# Side-chain recognition between a minibinder and YciE

The target was the archaeal ferritin-like metal-binding protein YciE.

Target sequence: MTTTTPTDLFERELQKLYHAELEILDLHADLAEAAASDEVEALFTDHEADTVEQIHRIERIFDELGEKPQASGSPVMEGILAEKDQIVSTNAPPELRDLDVLSTGMMNERFEITVLDRLLLVAADLDVTDEITTELAANRQEAKAALTEMKAIVERRRLE

Starting minibinder sequence: MARLSFPLSPDDIRFVADGLSWRLRHEGIDPADLTDEDRASAARFVLRFFRVRGRRRGNPEVAAMTPDEAEAALEIIIEVLLRRQ

Structure prediction before any mutation:
Amino acid sequence: MTTTTPTDLFERELQKLYHAELEILDLHADLAEAAASDEVEALFTDHEADTVEQIHRIERIFDELGEKPQASGSPVMEGILAEKDQIVSTNAPPELRDLDVLSTGMMNERFEITVLDRLLLVAADLDVTDEITTELAANRQEAKAALTEMKAIVERRRLE
Amino acid sequence: MARLSFPLSPDDIRFVADGLSWRLRHEGIDPADLTDEDRASAARFVLRFFRVRGRRRGNPEVAAMTPDEAEAALEIIIEVLLRRQ
């Protein structure tokens, strides 16, 4: 496995993003189920639904590149999934449960934003189509919006 | 067997079917051979996704979909997935 060009880096990060979004479909469902409050449950249910369109966008990007969609896992995503598994198996008071669920969701959104930032950075150096950059930007905006919403809930629920 | 008293739009059906297809494929589950437990899990998925679509499209009947209605909707979604095979 070799990353020798900006194109190699772009494809590697795109495959990492694709894998992450496929896993996130289950992650958001699990976090919604684990949530203690209706507000937090609804947040993750909405973002689970957003993930379907995010996957569609990534598949369109592969199509624009003339490539078959490919997923390549990452240790960061594996760690986020392990964090979720720990939360699901732990009994906690409702307020602490919601904070754990939100924290895991925020880790995930920051991971997505980081990968998308790298993709957009590299795309600026490549002669990619406007469609590719538009699709990446849409996914990034949705991840940013989700992170902002989660942060707002955490700020309202800070422990004393 | 519950029956839907309202139509599901083709776009919403495609949206939910794509999501369920990806989830089943990721878990290695064949839509032609769902266990009872697989069906229950899929019905919960279908319920969540149609409710979100209903809220976003301003369709109160879909936004308020019940678990029994989701079971009926699941059969529609499974038929779509089987035709894709």
């Amino acid at each position: 496995m070799t990353t020798t060009t900006p194109t190699d880096l772009f494809e590697r990060e795109l495959q990492k993003l694709y894998h992450a979004e496929l896993e996130i479909l289950d992650l958001h469902a699990d976090l919604a189920e684990a949530a203690a409050s209706d507000e937090v449950e609804a947040l993750f249910t909405d973002h689970e639904a957003d993930t379907v369109e995010q996957i569609h966008r990534i598949e369109r990007i592969f199509d624009e590149l003339g490539e078959k969609p490919q997923a390549s896992g990452s240790p960061v995503m594996e760690g986020i999934l392990a964090e979720k598994d720990q939360i699901v198996s732990t009994n906690a008071p409702p307020e602490l449960r919601d904070l754990d669920v939100l924290s895991t969701g925020m880790m995930n959104e920051r991971f997505e934003i980081t990968v998308l930032d790298r993709l957009l950075l590299v795309a600026a150096d490549l002669d990619v189509t406007d469609e590719i950059t538009t699709e990446l930007a849409a996914n990034r905006q949705e991840a940013k919006a989700a992170l902002t919403e989660m942060k707002a809930i955490v700020e309202r629920r800070r422990l004393e | 067997m519950a029956r839907l008293s309202f139509p599901l739009s083709p776009d919403d059906i495609r949206f939910v079917a794509d999501g369920l297809s990806w989830r089943l494929r990721h878990e290695g589950i064949d839509p032609a051979d769902l266990t009872d437990e697989d069906r229950a899990s899929a019905a919960r998925f279908v319920l969540r996704f149609f409710r979100v679509r209903g809220r976003r499209r301003g369709n109160p009947e879909v936004a308020a979909m019940t678990p029994d209605e989701a079971e009926a909707a699941l059969e529609i979604i499974i038929e779509v997935l089987l035709r894709r095979q």

All structures and binding outcomes described here were computed, not measured.

## The first helix around positions 22 to 26

The first step paired Trp22Phe with Arg23Lys in the binder, and the resulting complex was predicted to be far tighter than the starting one. The smaller ring kept tryptophan's contacts with target Val52, Ile55, His56 and Glu59 but left target Leu22, which binder His26 picked up. Lysine preserved arginine's salt bridge to target Asp26, and binder Arg25 gained one to target Glu59. Neither mutation could be credited alone, and both were carried forward in the current lead.

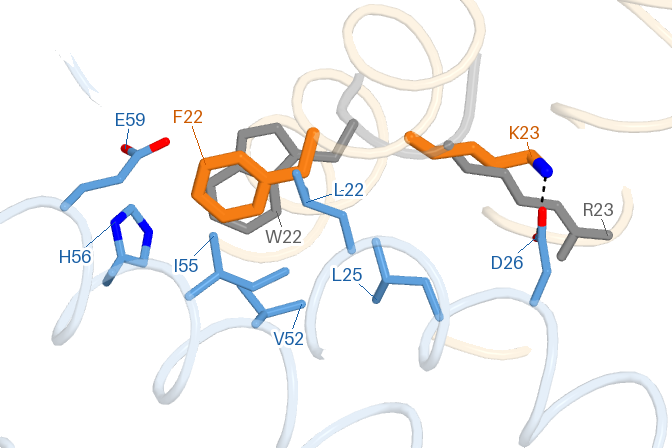
Trp22Phe and Arg23Lys near target Leu22, Asp26, Val52, Ile55, His56 and Glu59, with old side chains in gray, new ones in orange and target residues in blue. In every panel, a dashed line is a polar contact in that particular model; the text follows the consensus of the predictions, so the two can differ.

On the next prediction, Lys23Glu would make binding far weaker. The salt bridge to target Asp26 gave way to neighboring negative charges, which probably repelled each other. Lysine stayed.

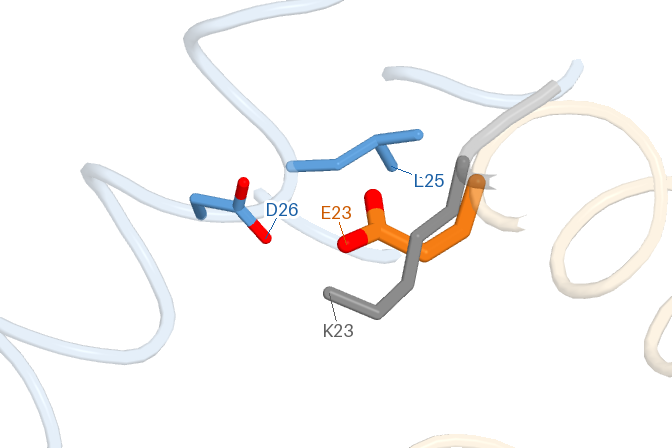
Lys23Glu beside target Leu25 and Asp26.

With His26Arg, predicted binding worsened. Histidine had rested against target Leu22 and Glu23 and hydrogen-bonded to the latter. Arginine still touched both and formed salt bridges to target Glu23 and Asp26, so the contacts did not explain the decline. Histidine was retained.

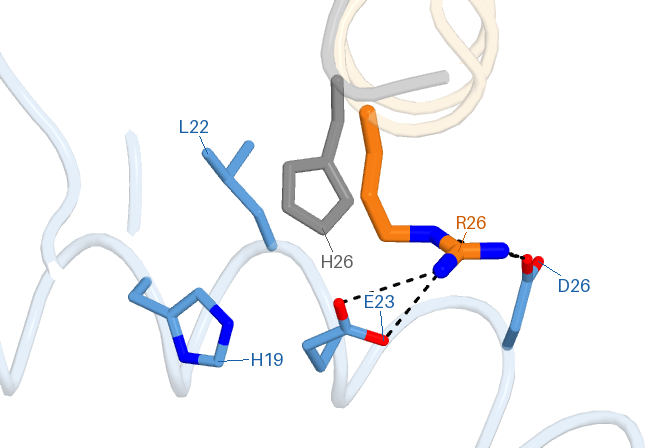
His26Arg with target His19, Leu22, Glu23 and Asp26.

The complex bearing Phe22Pro was modelled as far looser than that of the current lead. Of phenylalanine's partners, proline reached only target Ile55. Binder Phe15 also lost target Ala49, and the hydrogen bond from binder Asp18 to target His56 was replaced by one involving backbone. Lost surface coverage and proline's tendency to distort helices may both have contributed, and the mutation was dropped.

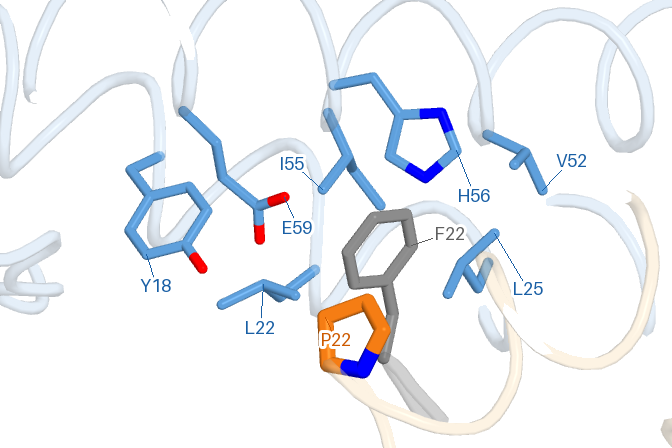
Phe22Pro among target Leu22, Val52, Ile55, His56 and Glu59.

## Nonpolar and polar contacts along the first helix

Phe15Met was predicted to weaken binding. The ring had spanned target Ala49 and Val52, whereas methionine met only Val52. The flexible chain perhaps covered this nonpolar patch less well, particularly at Ala49, and phenylalanine remained.

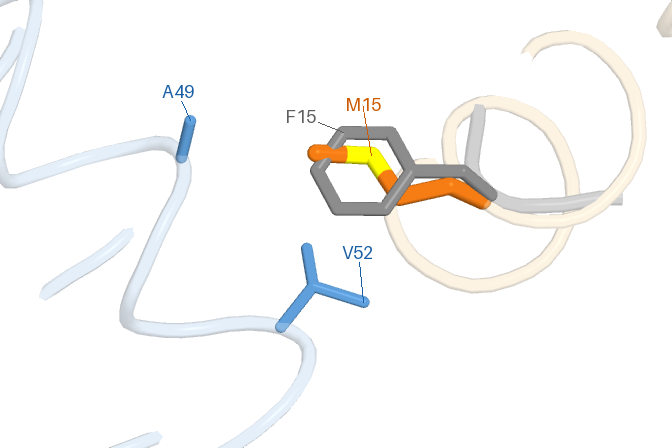
Phe15Met beside target Ala49 and Val52.

For Lys23Val, computed binding worsened. Valine exchanged the salt bridge to target Asp26 for a nonpolar contact with target Leu25, apparently too little to repay the lost charge pairing. The current lead was unchanged.

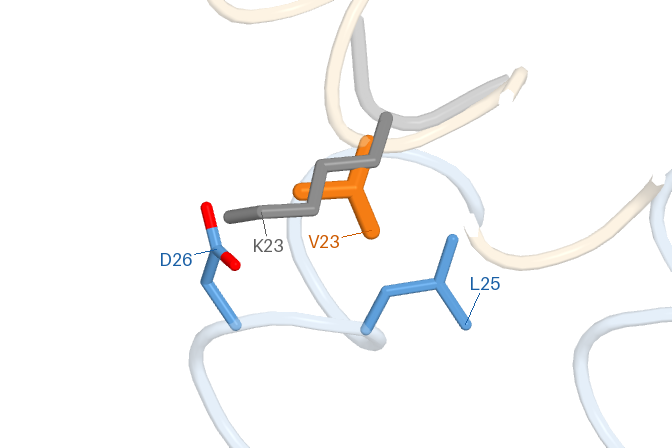
Lys23Val with target Leu25 and Asp26.

The next step combined Phe15Tyr with Arg48Asp, giving a complex expected to be far looser than the current lead's. Binder Phe15 had lain against target Ala49 and Val52, while binder Arg48 had touched target Ala29 and formed a salt bridge with target Glu48. The variant could not be placed reliably on the target, so its contacts were unknown. A hydroxyl on a nonpolar patch or an acid near target Glu48 might each have been costly, but their effects could not be separated. Neither was kept.

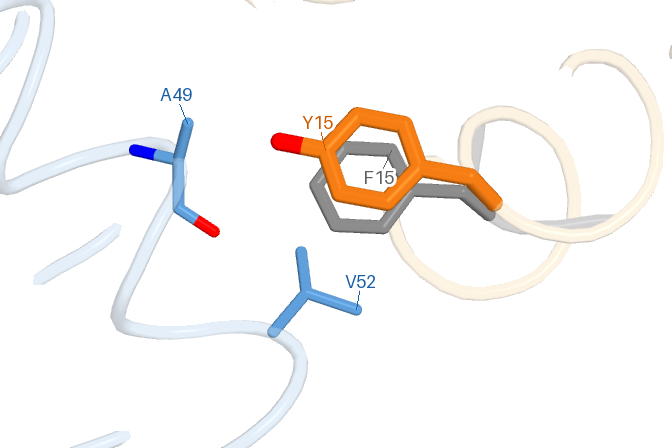
Phe15Tyr near target Ala49 and Val52, with the variant laid onto the earlier design's pose.

By the prediction, Asp18Ser would make binding much weaker. Both aspartate and serine touched target His56 and hydrogen-bonded to it, leaving the loss unexplained by contacts alone. A carboxylate may simply have been a better partner for histidine than a neutral hydroxyl. Aspartate stayed.

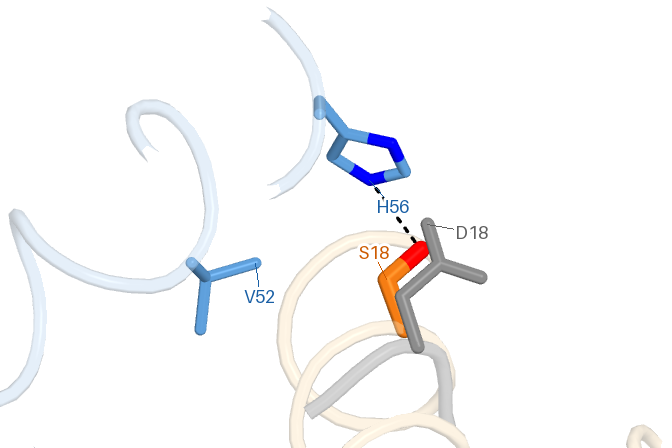
Asp18Ser beside target Val52 and His56.

## The charge facing target Asp26

With Glu27Lys, predicted binding improved. Glutamate had held a negative charge close to target Asp26, and lysine turned that likely repulsion into a salt bridge. This variant became the current lead.

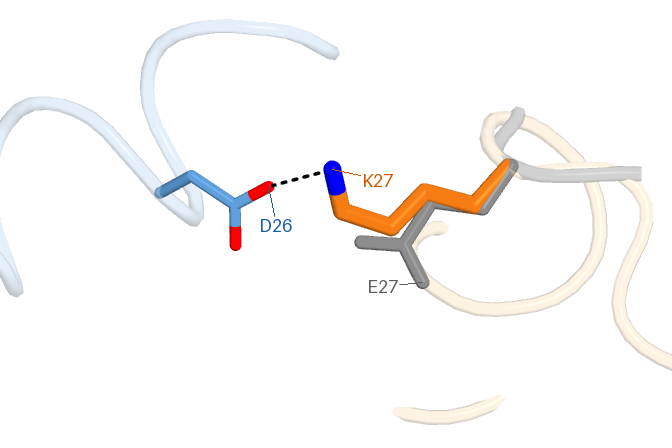
Glu27Lys opposite target Asp26.

The complex bearing Lys27His was predicted to be about as tight as the current lead's. A hydrogen bond to target Asp26 replaced the salt bridge, and binder Arg48 lost contact with target Ala29. Because histidine is usually neutral, the result suggested that the preceding gain owed much to removing the acid. Lysine was retained.

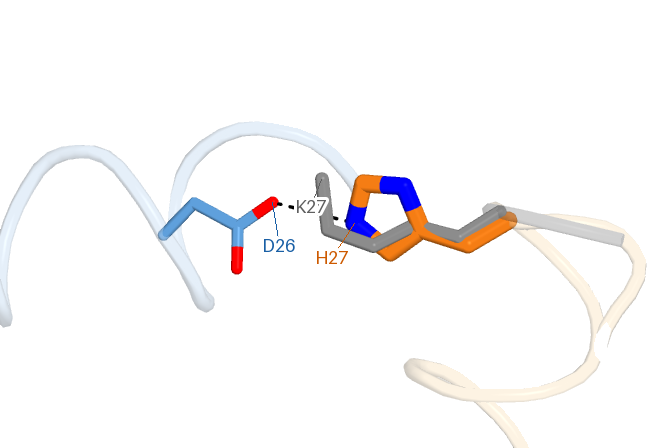
Lys27His opposite target Asp26.

## The second helix at target Asp46 and Asp50

Arg56Gln was computed to make binding weaker. Arginine had formed a salt bridge with target Asp50 and a hydrogen bond to the backbone of target Asp46. Glutamine made no lasting contact, presumably lacking the reach and charge, and binder Arg48 also parted from target Thr45. The mutation was dropped.

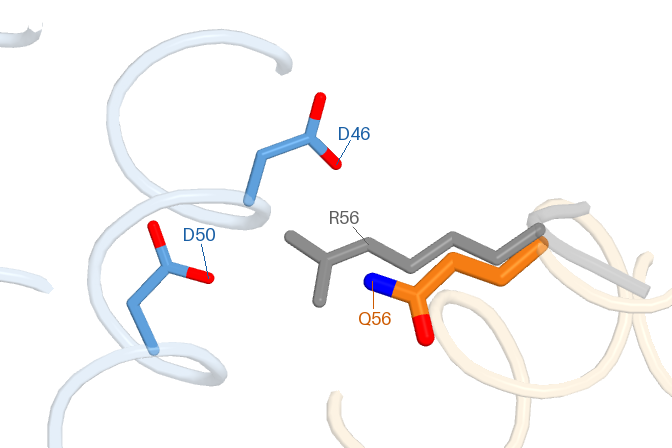
Arg56Gln near target Asp46 and Asp50.

For Arg55Lys, predicted binding held about level. Lysine lost arginine's salt bridge to target Asp46 and found no stable partner. Binder Arg56, however, gained a bridge to that same aspartate, which may have compensated. The current lead kept Arg55.

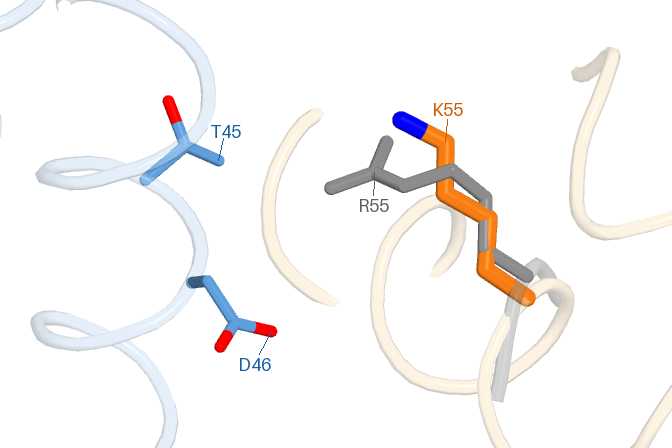
Arg55Lys near target Thr45 and Asp46.

## The surface around target Ala49 and Val52

The complex with Phe22Met was expected to be looser than that of the current lead. Methionine maintained contact with target Val52, Ile55 and His56 but lost Glu59. A flat, rigid ring probably fitted this surface better than a flexible chain, and phenylalanine stayed.

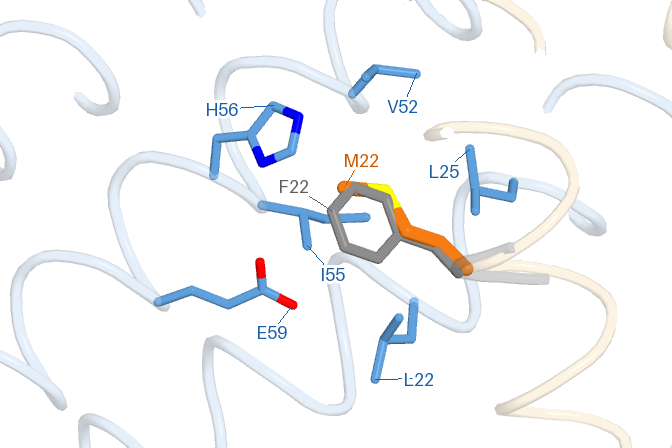
Phe22Met among target Val52, Ile55, His56 and Glu59.

As modelled, Val52Leu in the binder would make binding far weaker. Valine had sat against target Thr45 and Ala49, whereas leucine lay against target Asp46 and Ala49. Binder Arg55 lost its salt bridge to that aspartate, and binder Arg48 lost target Thr45. The longer side chain seemed to crowd its neighbors, and it was not kept.

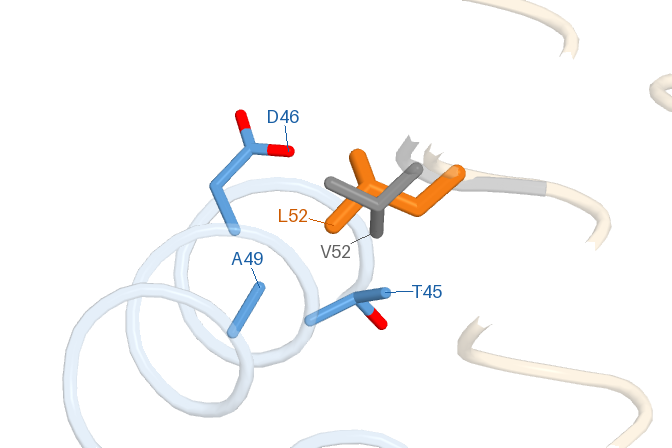
Binder Val52Leu with target Thr45, Asp46 and Ala49.

With Phe15Val, computed binding was about unchanged. Valine kept target Ala49 but not Val52, the reverse of methionine, hinting that the alanine contact mattered more. Other shifts may also have balanced out. Binder Arg14 gained a salt bridge to target Glu53, and binder Asp18 and Phe22 reached target Val52 and Leu22, respectively. Meanwhile, binder His26, Arg48 and Phe49 lost their respective packing against target Glu23, Thr45 and Glu48. The current lead kept Phe15.

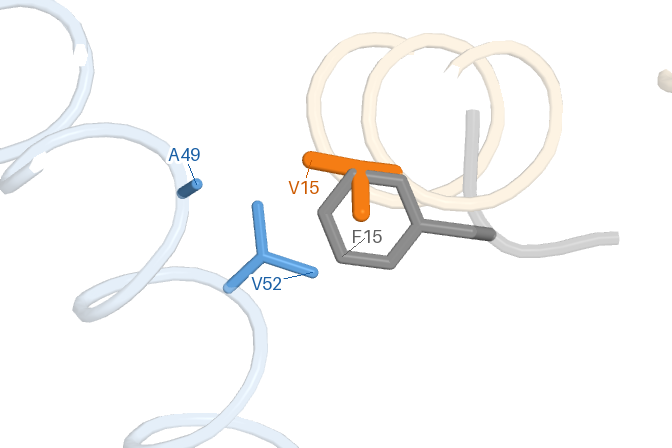
Phe15Val beside target Ala49 and Val52.

The complex bearing Phe49Met was predicted to be tighter than the current lead's. Methionine kept the ring's contacts with target Glu48 and Ala49 and gave up target Val52. Binder Lys23 now lay against target Leu25, hydrogen-bonded to its backbone and formed a salt bridge with target Glu48. The benefit may therefore have been indirect, with the slimmer side chain making room for the lysine. The mutation was carried forward.

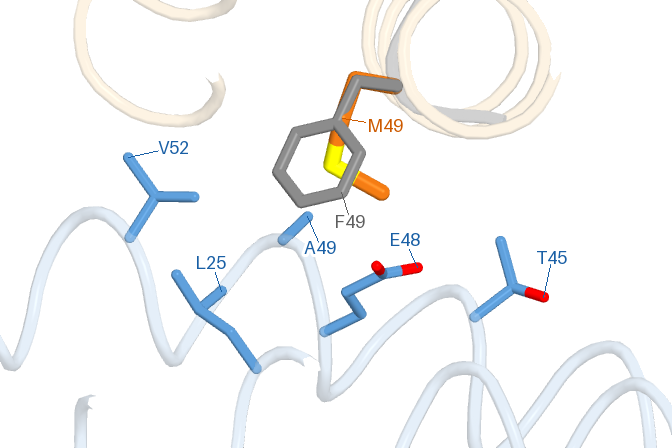
Phe49Met among target Leu25, Thr45, Glu48, Ala49 and Val52.

## The interface as a whole

The best design overall carried Trp22Phe, Arg23Lys, Glu27Lys and Phe49Met. It was predicted to bind far better than the starting design, with a confidently modelled interface.

Final sequence: MARLSFPLSPDDIRFVADGLSFKLRHKGIDPADLTDEDRASAARFVLRMFRVRGRRRGNPEVAAMTPDEAEAALEIIIEVLLRRQ

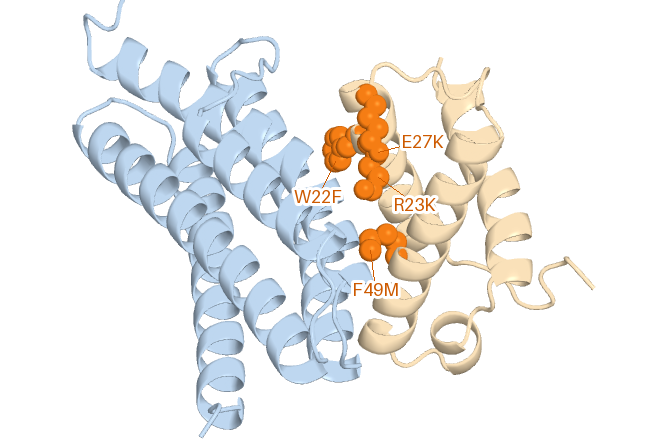
The final complex, with the target in pale blue, the binder in pale orange and side chains that differ from the start as orange spheres.

The predictions favored closely fitted nonpolar side chains over target Ala49, Val52 and Ile55. On the binder, that meant phenylalanine at 22, methionine at 49, a compact valine at 52, and phenylalanine or valine at 15. Around them, the acidic target surface was best matched by binder Lys23 and either Lys27 or His27 facing target Asp26, and by binder Arg56 facing target Asp46 and Asp50. Binder position 55 accepted arginine or lysine. Specific polar pairs were also preferred, with binder Asp18 at target His56 and binder His26 at target Glu23.

In the binder, the predictions disfavored acids at 23 or 27, valine at 23, proline or methionine at 22, methionine at 15, leucine at 52, and the shorter, neutral Ser18 and Gln56. They also disfavored arginine at 26, so even on this acidic surface an added salt bridge did not guarantee better predicted binding.